Scientist: The surface this nanobody covers on its target, a TfoX-like protein from Actinomycetes, is mostly helical, with acidic side chains set among leucines, prolines and lysines.

The target sequence is: MKPKISLKARLAYDDVAKGLADAGVVQGSMFGMPCLKIEKKMLGGLYGDAMTFKLPPEPREEALALTGAEHFDPGMGRPMKEWVVIPLEHSESWPKYAELALEFVSK

The starting nanobody is: QLQLVESGGGLVQAGGSLRLSCTASGSARFMGWFRQGPGKEREFVAKIGVRSDYSYYADSVKGRFTISRDNAKNTLYLQMNSLKSEDTAVYYCAARGVIGGRLERVWGKGTRVTVSS

Here is the predicted structure of the unmutated complex.
Amino acid sequence: MKPKISLKARLAYDDVAKGLADAGVVQGSMFGMPCLKIEKKMLGGLYGDAMTFKLPPEPREEALALTGAEHFDPGMGRPMKEWVVIPLEHSESWPKYAELALEFVSK
Amino acid sequence: QLQLVESGGGLVQAGGSLRLSCTASGSARFMGWFRQGPGKEREFVAKIGVRSDYSYYADSVKGRFTISRDNAKNTLYLQMNSLKSEDTAVYYCAARGVIGGRLERVWGKGTRVTVSS
């Protein structure tokens, strides 16, 4: 069974991607999931009805305090330390964390 | 189009303080400082996101250096405290701005900092 991405989640994700396109962020796919890349580096993606972000320590702790947010686990029970999943009910925060992720991966 | 002008370098005694400035003549998304010491490769010092105002520091300068911005003046600062002889370097302002739909790196010409014992 494969969970569907709701229209609301897709639209919110696409708006995030639009806000980053002028910086050269492109949409792609990783393991069948939509993702955002800059210079071949992933900064985030769409995971079900949530977005993932690679974040530095303080923004990561802030994001994890949001209800339903957790470390991203792409499977196999191995959460990725620098990655956070932020659910759709907090999608108004997605543009903020996308900018922080872009800054973090654009060294 | 994006140009960076550094100032504030000079000679300072170990343990002293110095403040570097960098004025940008265009829009940048990230701004930061790198340095190159004698006989060494250029290394990262600190950076700040222009929109996020979030700061990143190299381990060697954490707790001693503070990066900040004045958005009205489009100016980046580096406050350097508790200076050590190993901080002697040419300090370069660097920025990433959007050029042709991509983030491109731009460098200033550098300002020399010499820390004497």
């Amino acid at each position: 069974m494969k969970p569907k991405i709701s229209l609301k989640a897709r639209l919110a994700y696409d708006d995030v991607a639009k806000g980053l396109a002028d910086a050269g962020v492109v949409q792609g796919s990783m393991f069948g999931m939509p993702c955002l890349k800059i210079e071949k580096k992933m900064l985030g993606g769409l995971y079900g009805d949530a977005m993932t972000f690679k974040l530095p320590p303080e923004p990561r702790e802030e994001a994890l305090a949001l209800t339903g947010a957790e470390h991203f686990d792409p499977g196999m029970g191995r959460p990725m330390k620098e990655w956070v999943v932020i659910p759709l009910e907090h999608s108004e925060s997605w543009p903020k964390y996308a900018e922080l992720a872009l800054e973090f991966v654009s060294k | 189009q994006l140009q960076l002008v550094e100032s504030g370098g000079g000679l300072v005694q170990a343990g002293g303080s110095l403040r570097l400035s960098c004025t940008a003549s265009g829009s940048a998304r990230f701004m930061g400082w790198f340095r190159q010491g004698p006989g060494k490769e250029r290394e990262f010092v600190a950076k700040i996101g222009v929109r996020s105002d979030y700061s990143y520091y190299a381990d060697s300068v954490k707790g001693r250096f503070t990066i900040s911005r004045d958005n009205a003046k489009n100016t980046l600062y580096l406050q350097m405290n508790s200076l050590k002889s190993e901080d002697t370097a040419v300090y370069y302002c660097a920025a990433r701005g959007v050029i042709g739909g991509r983030l491109e790196r731009v460098w200033g010409k550098g300002t020399r900092v010499t820390v004497s014992s």

Numbering runs sequentially along each chain, without an antibody scheme. How are the variants judged?

Colleague: Nothing is measured in a lab; both the structures and the effects of mutations are computed. Each step modifies the best design so far and is compared with it.

Scientist: What does Ser52Asn do in the binder's CDR2?

Colleague: It is predicted to weaken binding. Serine rests against target Leu100 and hydrogen-bonds to target Glu103. The longer asparagine may not fit that arrangement, but the variant has no reliable placement to inspect.

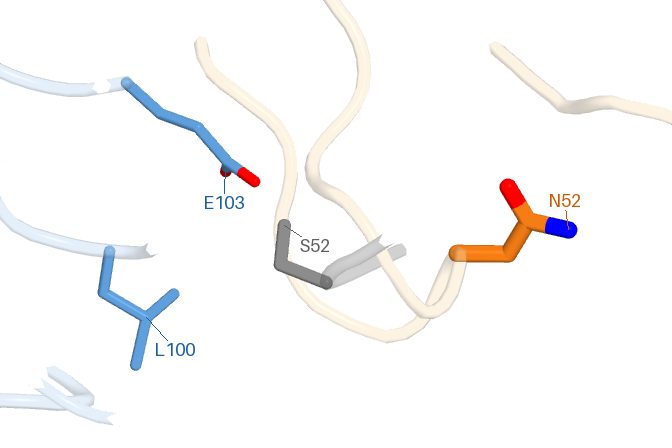
Ser52Asn overlaid on the earlier pose, with the old side chain gray, the new one orange, and target Leu100 and Glu103 blue. In every panel, a dashed line is a polar contact in that particular model; the text follows the consensus of the predictions, so the two can differ.

Scientist: And nearby, Tyr54Leu?

Colleague: That underperforms in silico. Tyrosine lies against target Glu58, Pro59 and Leu100. Leucine may be unable to span the same patch, though its position is uncertain.

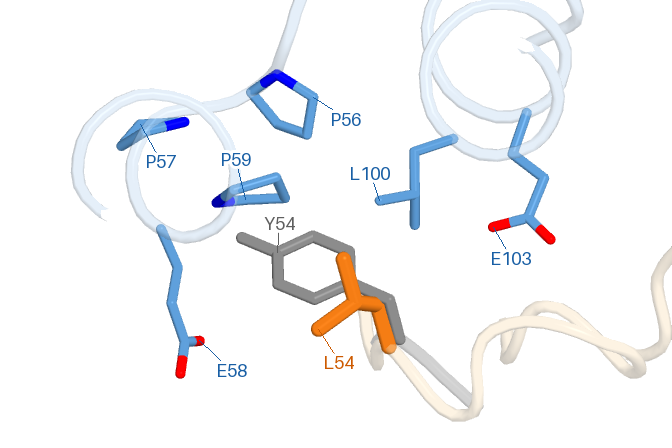
Tyr54Leu with target residues including Glu58, Pro59 and Leu100.

Scientist: What about Arg102Trp in CDR3?

Colleague: The variant is predicted to bind more weakly. Arginine only grazes target Asp22 and Ala23, and the mutant complex is poorly defined, so contacts explain little. Losing a positive charge near an acidic surface might matter.

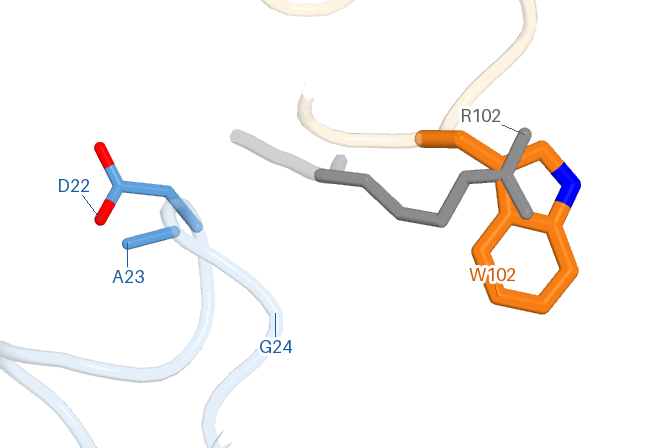
Arg102Trp overlaid on the earlier pose beside target Asp22, Ala23 and Gly24.

Scientist: Suppose it comes as Phe30His + Arg102Trp?

Colleague: The pair also underperforms in silico, so the starting design stays. Binder Phe30, in CDR1, contacts target Leu102 and Glu103. The more polar histidine may suit that spot less, but there is no dependable pose, and Arg102Trp is already unfavorable alone.

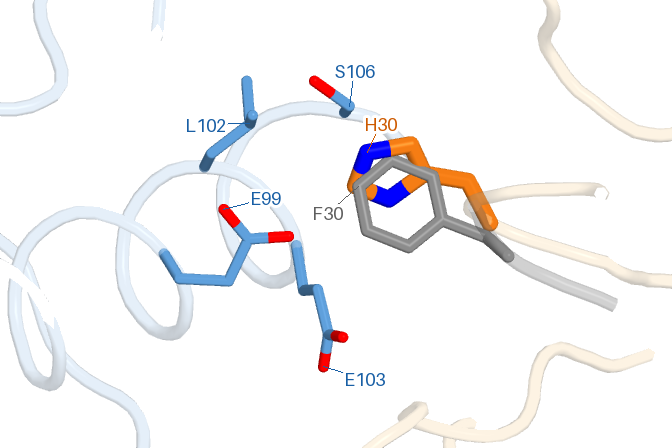
Phe30His with target Glu99, Leu102, Glu103 and Ser106.

Scientist: How does Ser52Tyr fare?

Colleague: It is predicted to bind far more tightly and becomes the best design so far. Position 52 leaves target Leu100 and Glu103 to lie against Pro95, Lys96 and Glu99 along the same helix. A broad ring probably covers the proline and the carbon stems of those charged residues well. Binder Tyr54 also shifts from target Glu58 and Pro59 to Lys96.

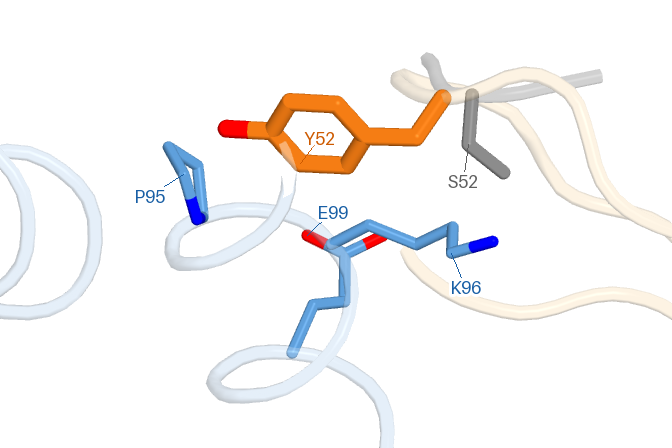
Ser52Tyr beside target Pro95, Lys96 and Glu99, with the old binder overlaid on the new pose.

Scientist: With that tyrosine in place, what does Gly49Val do?

Colleague: Predicted binding is essentially unchanged, and the mutation is not kept. Glycine has no steady contact, whereas valine reaches target Glu99, Leu100 and Glu103. However, binder Tyr56 loses target Leu100 and its hydrogen bond to target Glu62, which may offset the gain.

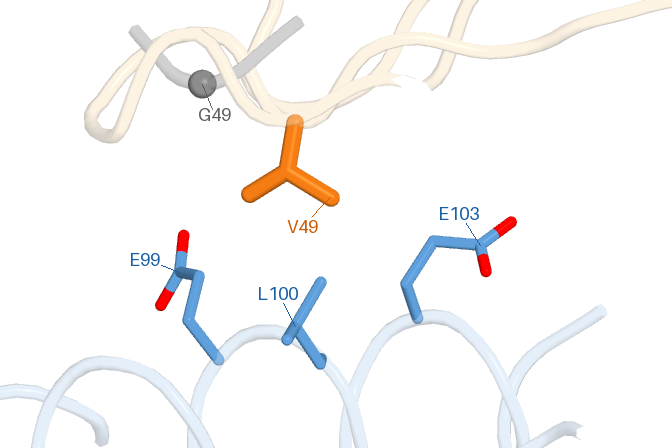
Gly49Val with target Glu99, Leu100 and Glu103.

Scientist: And Arg96Leu, near the start of CDR3?

Colleague: This is predicted to weaken binding. Arginine hydrogen-bonds to the backbone of target Glu103 and Lys107 and leans on Ser106. Leucine touches target Glu103 but has no side-chain donor, a plausible cost in this design. Binder Arg51 also switches its salt bridge from target Glu99 to Asp22.

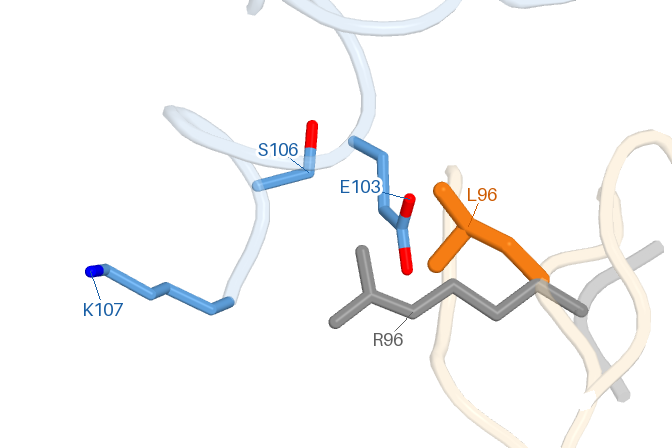
Arg96Leu with target Glu103, Ser106 and Lys107.

Scientist: What happens with Arg96Asn + Leu103Ile?

Colleague: Together they underperform in silico. The shorter asparagine hardly reaches target Glu103, and the backbone hydrogen bonds disappear. Binder Ile103 keeps target Leu102 and adds Ala23, while binder Phe30 loses its contact with that leucine. Either mutation could be responsible.

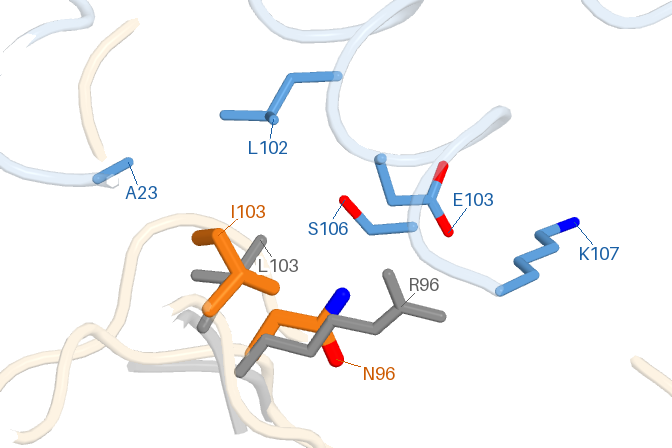
Arg96Asn + Leu103Ile with target Ala23, Leu102, Glu103, Ser106 and Lys107.

Scientist: How about Phe30His + Val98Arg?

Colleague: That variant is predicted to bind far more weakly. Binder Phe30 sits against target Glu99, Leu102 and Glu103, and binder Val98 against target Asp22 and Ala23. Histidine may weaken the packing or arginine may crowd it, but no trustworthy pose emerges.

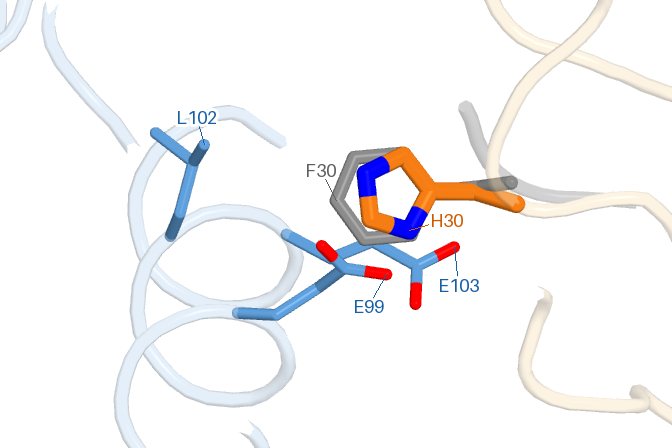
Phe30His overlaid on the earlier pose beside target Glu99, Leu102 and Glu103.

Scientist: What does Gly97Ala do in CDR3?

Colleague: It performs about the same in silico and is set aside. Neither residue steadily touches the target, though binder Arg29 gains packing against target Glu99.

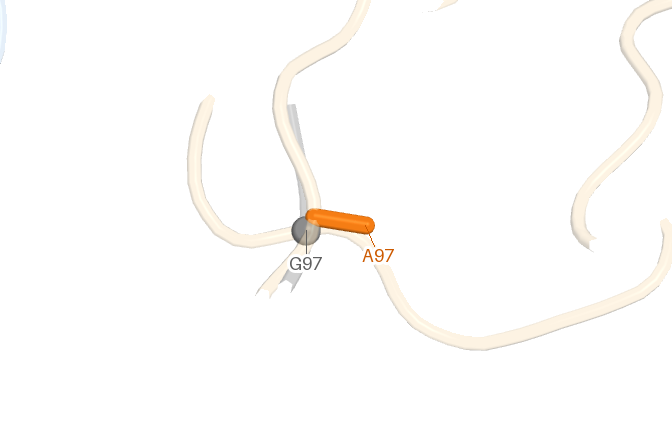
Gly97Ala, with no target residue close enough to draw.

Scientist: And Tyr52Asp + Gly101Trp?

Colleague: They are predicted to weaken binding greatly. Aspartate removes the ring covering target Pro95, Lys96 and Glu99, and could repel that glutamate. Binder Gly101 skims target Ala23 and Gly24, where tryptophan may lack room. Both ideas are tentative because the variant cannot be placed reliably.

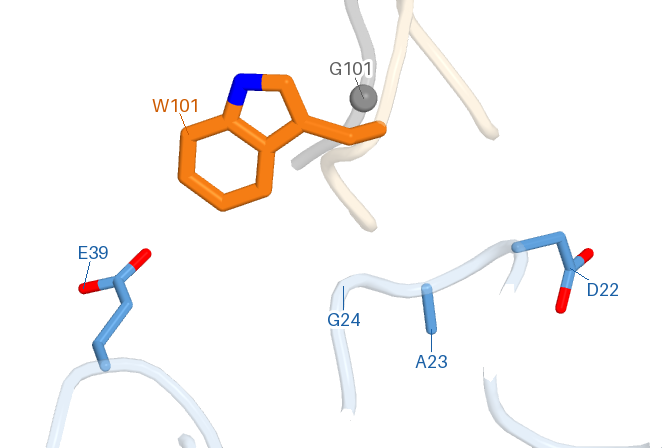
Gly101Trp overlaid on the earlier pose beside target Asp22, Ala23, Gly24 and Glu39.

Scientist: What comes of Gly49Val + Gly97Ala?

Colleague: This step outperforms the best design so far in silico, and both mutations carry forward. Valine meets target Leu100 and Glu103, while alanine still has no steady contact. The changes resemble those of Gly49Val alone, so contacts don't explain why two individually neutral mutations help together. Perhaps replacing both glycines limits loop flexibility.

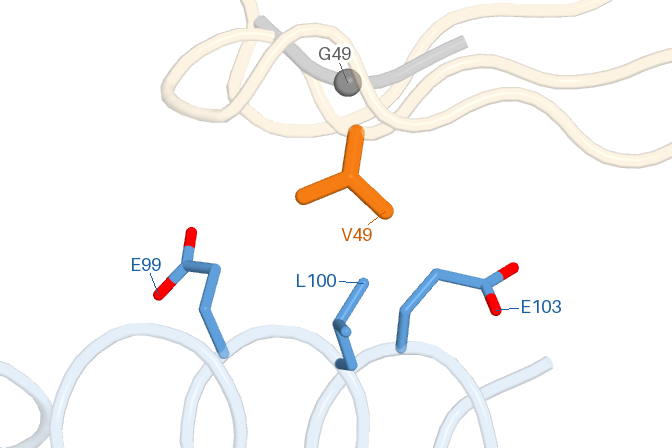
Gly49Val beside target Glu99, Leu100 and Glu103, with the old binder overlaid on the new pose.

Scientist: From there, what about Tyr52Phe + Arg96Asn?

Colleague: Predicted binding holds level, and neither is adopted. Phenylalanine keeps the contacts with target Pro95, Lys96 and Glu99, suggesting that the ring matters more than the hydroxyl. Asparagine loses arginine's hydrogen bonds to the backbone of target Ser106 and Lys107, so those are either dispensable here or compensated.

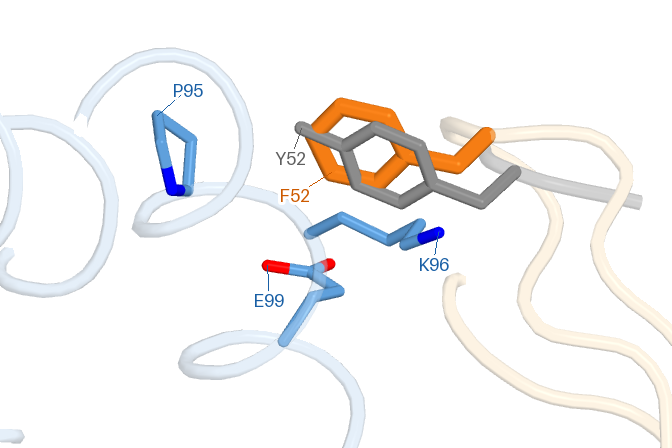
Tyr52Phe with target Pro95, Lys96 and Glu99.

Scientist: How does Arg29Ala + Val98Lys do?

Colleague: It underperforms badly in silico. Binder Arg29 forms salt bridges with target Asp22 and Glu99 and hydrogen-bonds to the backbone of target Gly19, which alanine's methyl cannot do. Lysine puts a long, charged chain where valine meets target Ala23. The pose is uncertain, and the two effects cannot be separated.

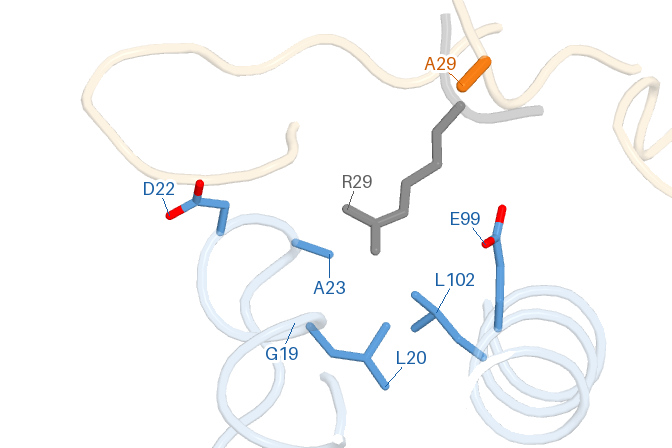
Arg29Ala with target residues including Gly19, Asp22 and Glu99.

Scientist: And Val49Glu + Arg96Gly?

Colleague: The result is predicted to bind much more weakly. Glutamate still touches target Leu100 but brings a negative charge beside target Glu99. Glycine gives up the hydrogen bonds to target Ser106 and Lys107 and may loosen CDR3. Repulsion is a plausible contributor, though this step doesn't isolate it.

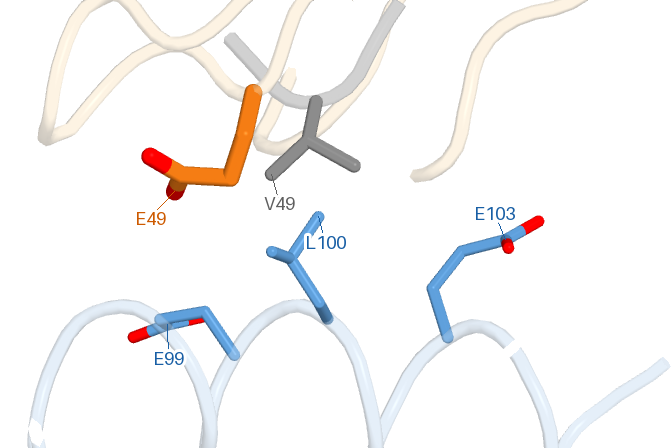
Val49Glu with target Glu99, Leu100 and Glu103.

Scientist: What about Ser55Thr + Val98Ala?

Colleague: They are predicted to strengthen binding, and both are kept. Binder position 55 only brushes target Glu58 either way. Alanine contacts target Asp22 as well as Ala23, and binder Arg96 trades its hydrogen bond to target Lys107 for a salt bridge and backbone hydrogen bond with target Glu103. A smaller residue may let CDR3 settle closer, but threonine could contribute too.

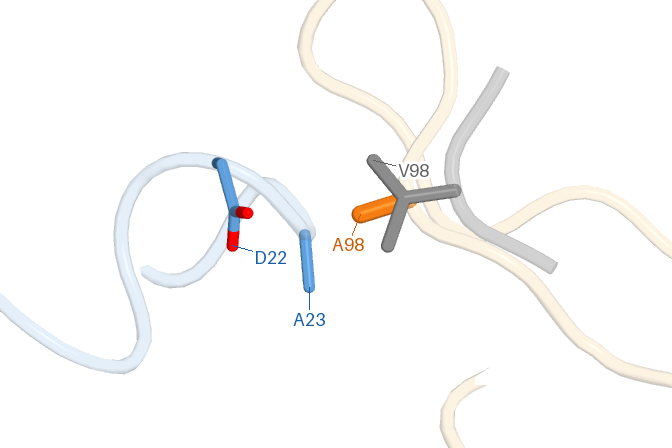
Val98Ala with target Asp22 and Ala23.

Scientist: Which design is best overall?

Colleague: The one carrying Gly49Val + Ser52Tyr + Ser55Thr + Gly97Ala + Val98Ala. It is predicted to bind far more tightly than the start, with a confidently modelled interface.

Its sequence is: QLQLVESGGGLVQAGGSLRLSCTASGSARFMGWFRQGPGKEREFVAKIVVRYDYTYYADSVKGRFTISRDNAKNTLYLQMNSLKSEDTAVYYCAARAAIGGRLERVWGKGTRVTVSS

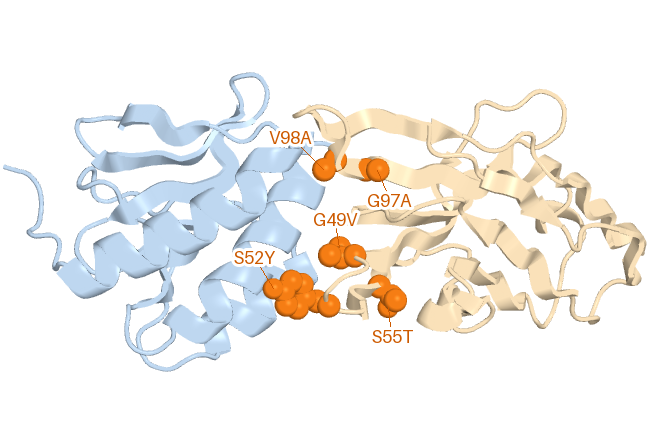
The whole final complex, with the target pale blue, the binder pale orange, and side chains that differ from the start as orange spheres.

Scientist: So what does this target want from a binder?

Colleague: The predictions favor aromatic and nonpolar packing along its helices, bordered by positive charges. The clearest preference is a ring at binder position 52, over target Pro95, Lys96 and Glu99. Binder Tyr54, Phe30 and Val49 extend that packing, with the valine helping when paired with Ala97.

Around this patch, binder Arg29 pairs with target Asp22 and Glu99, binder Arg102 with target Glu39, and binder Lys47 and Arg96 with target Glu103, although Arg96 is replaceable in one combination. Near target Ala23 and Gly24, the favored design has small residues at binder positions 98 and 101.

The predictions argue against the binder substitutions Asn52, Leu54, Leu96 and Trp102. Less certainly, because the evidence comes from paired mutations, they also disfavor losing binder Arg29 or Phe30, adding bulk at 98 or 101, and placing acids at 49 or 52, opposite an already acidic helix.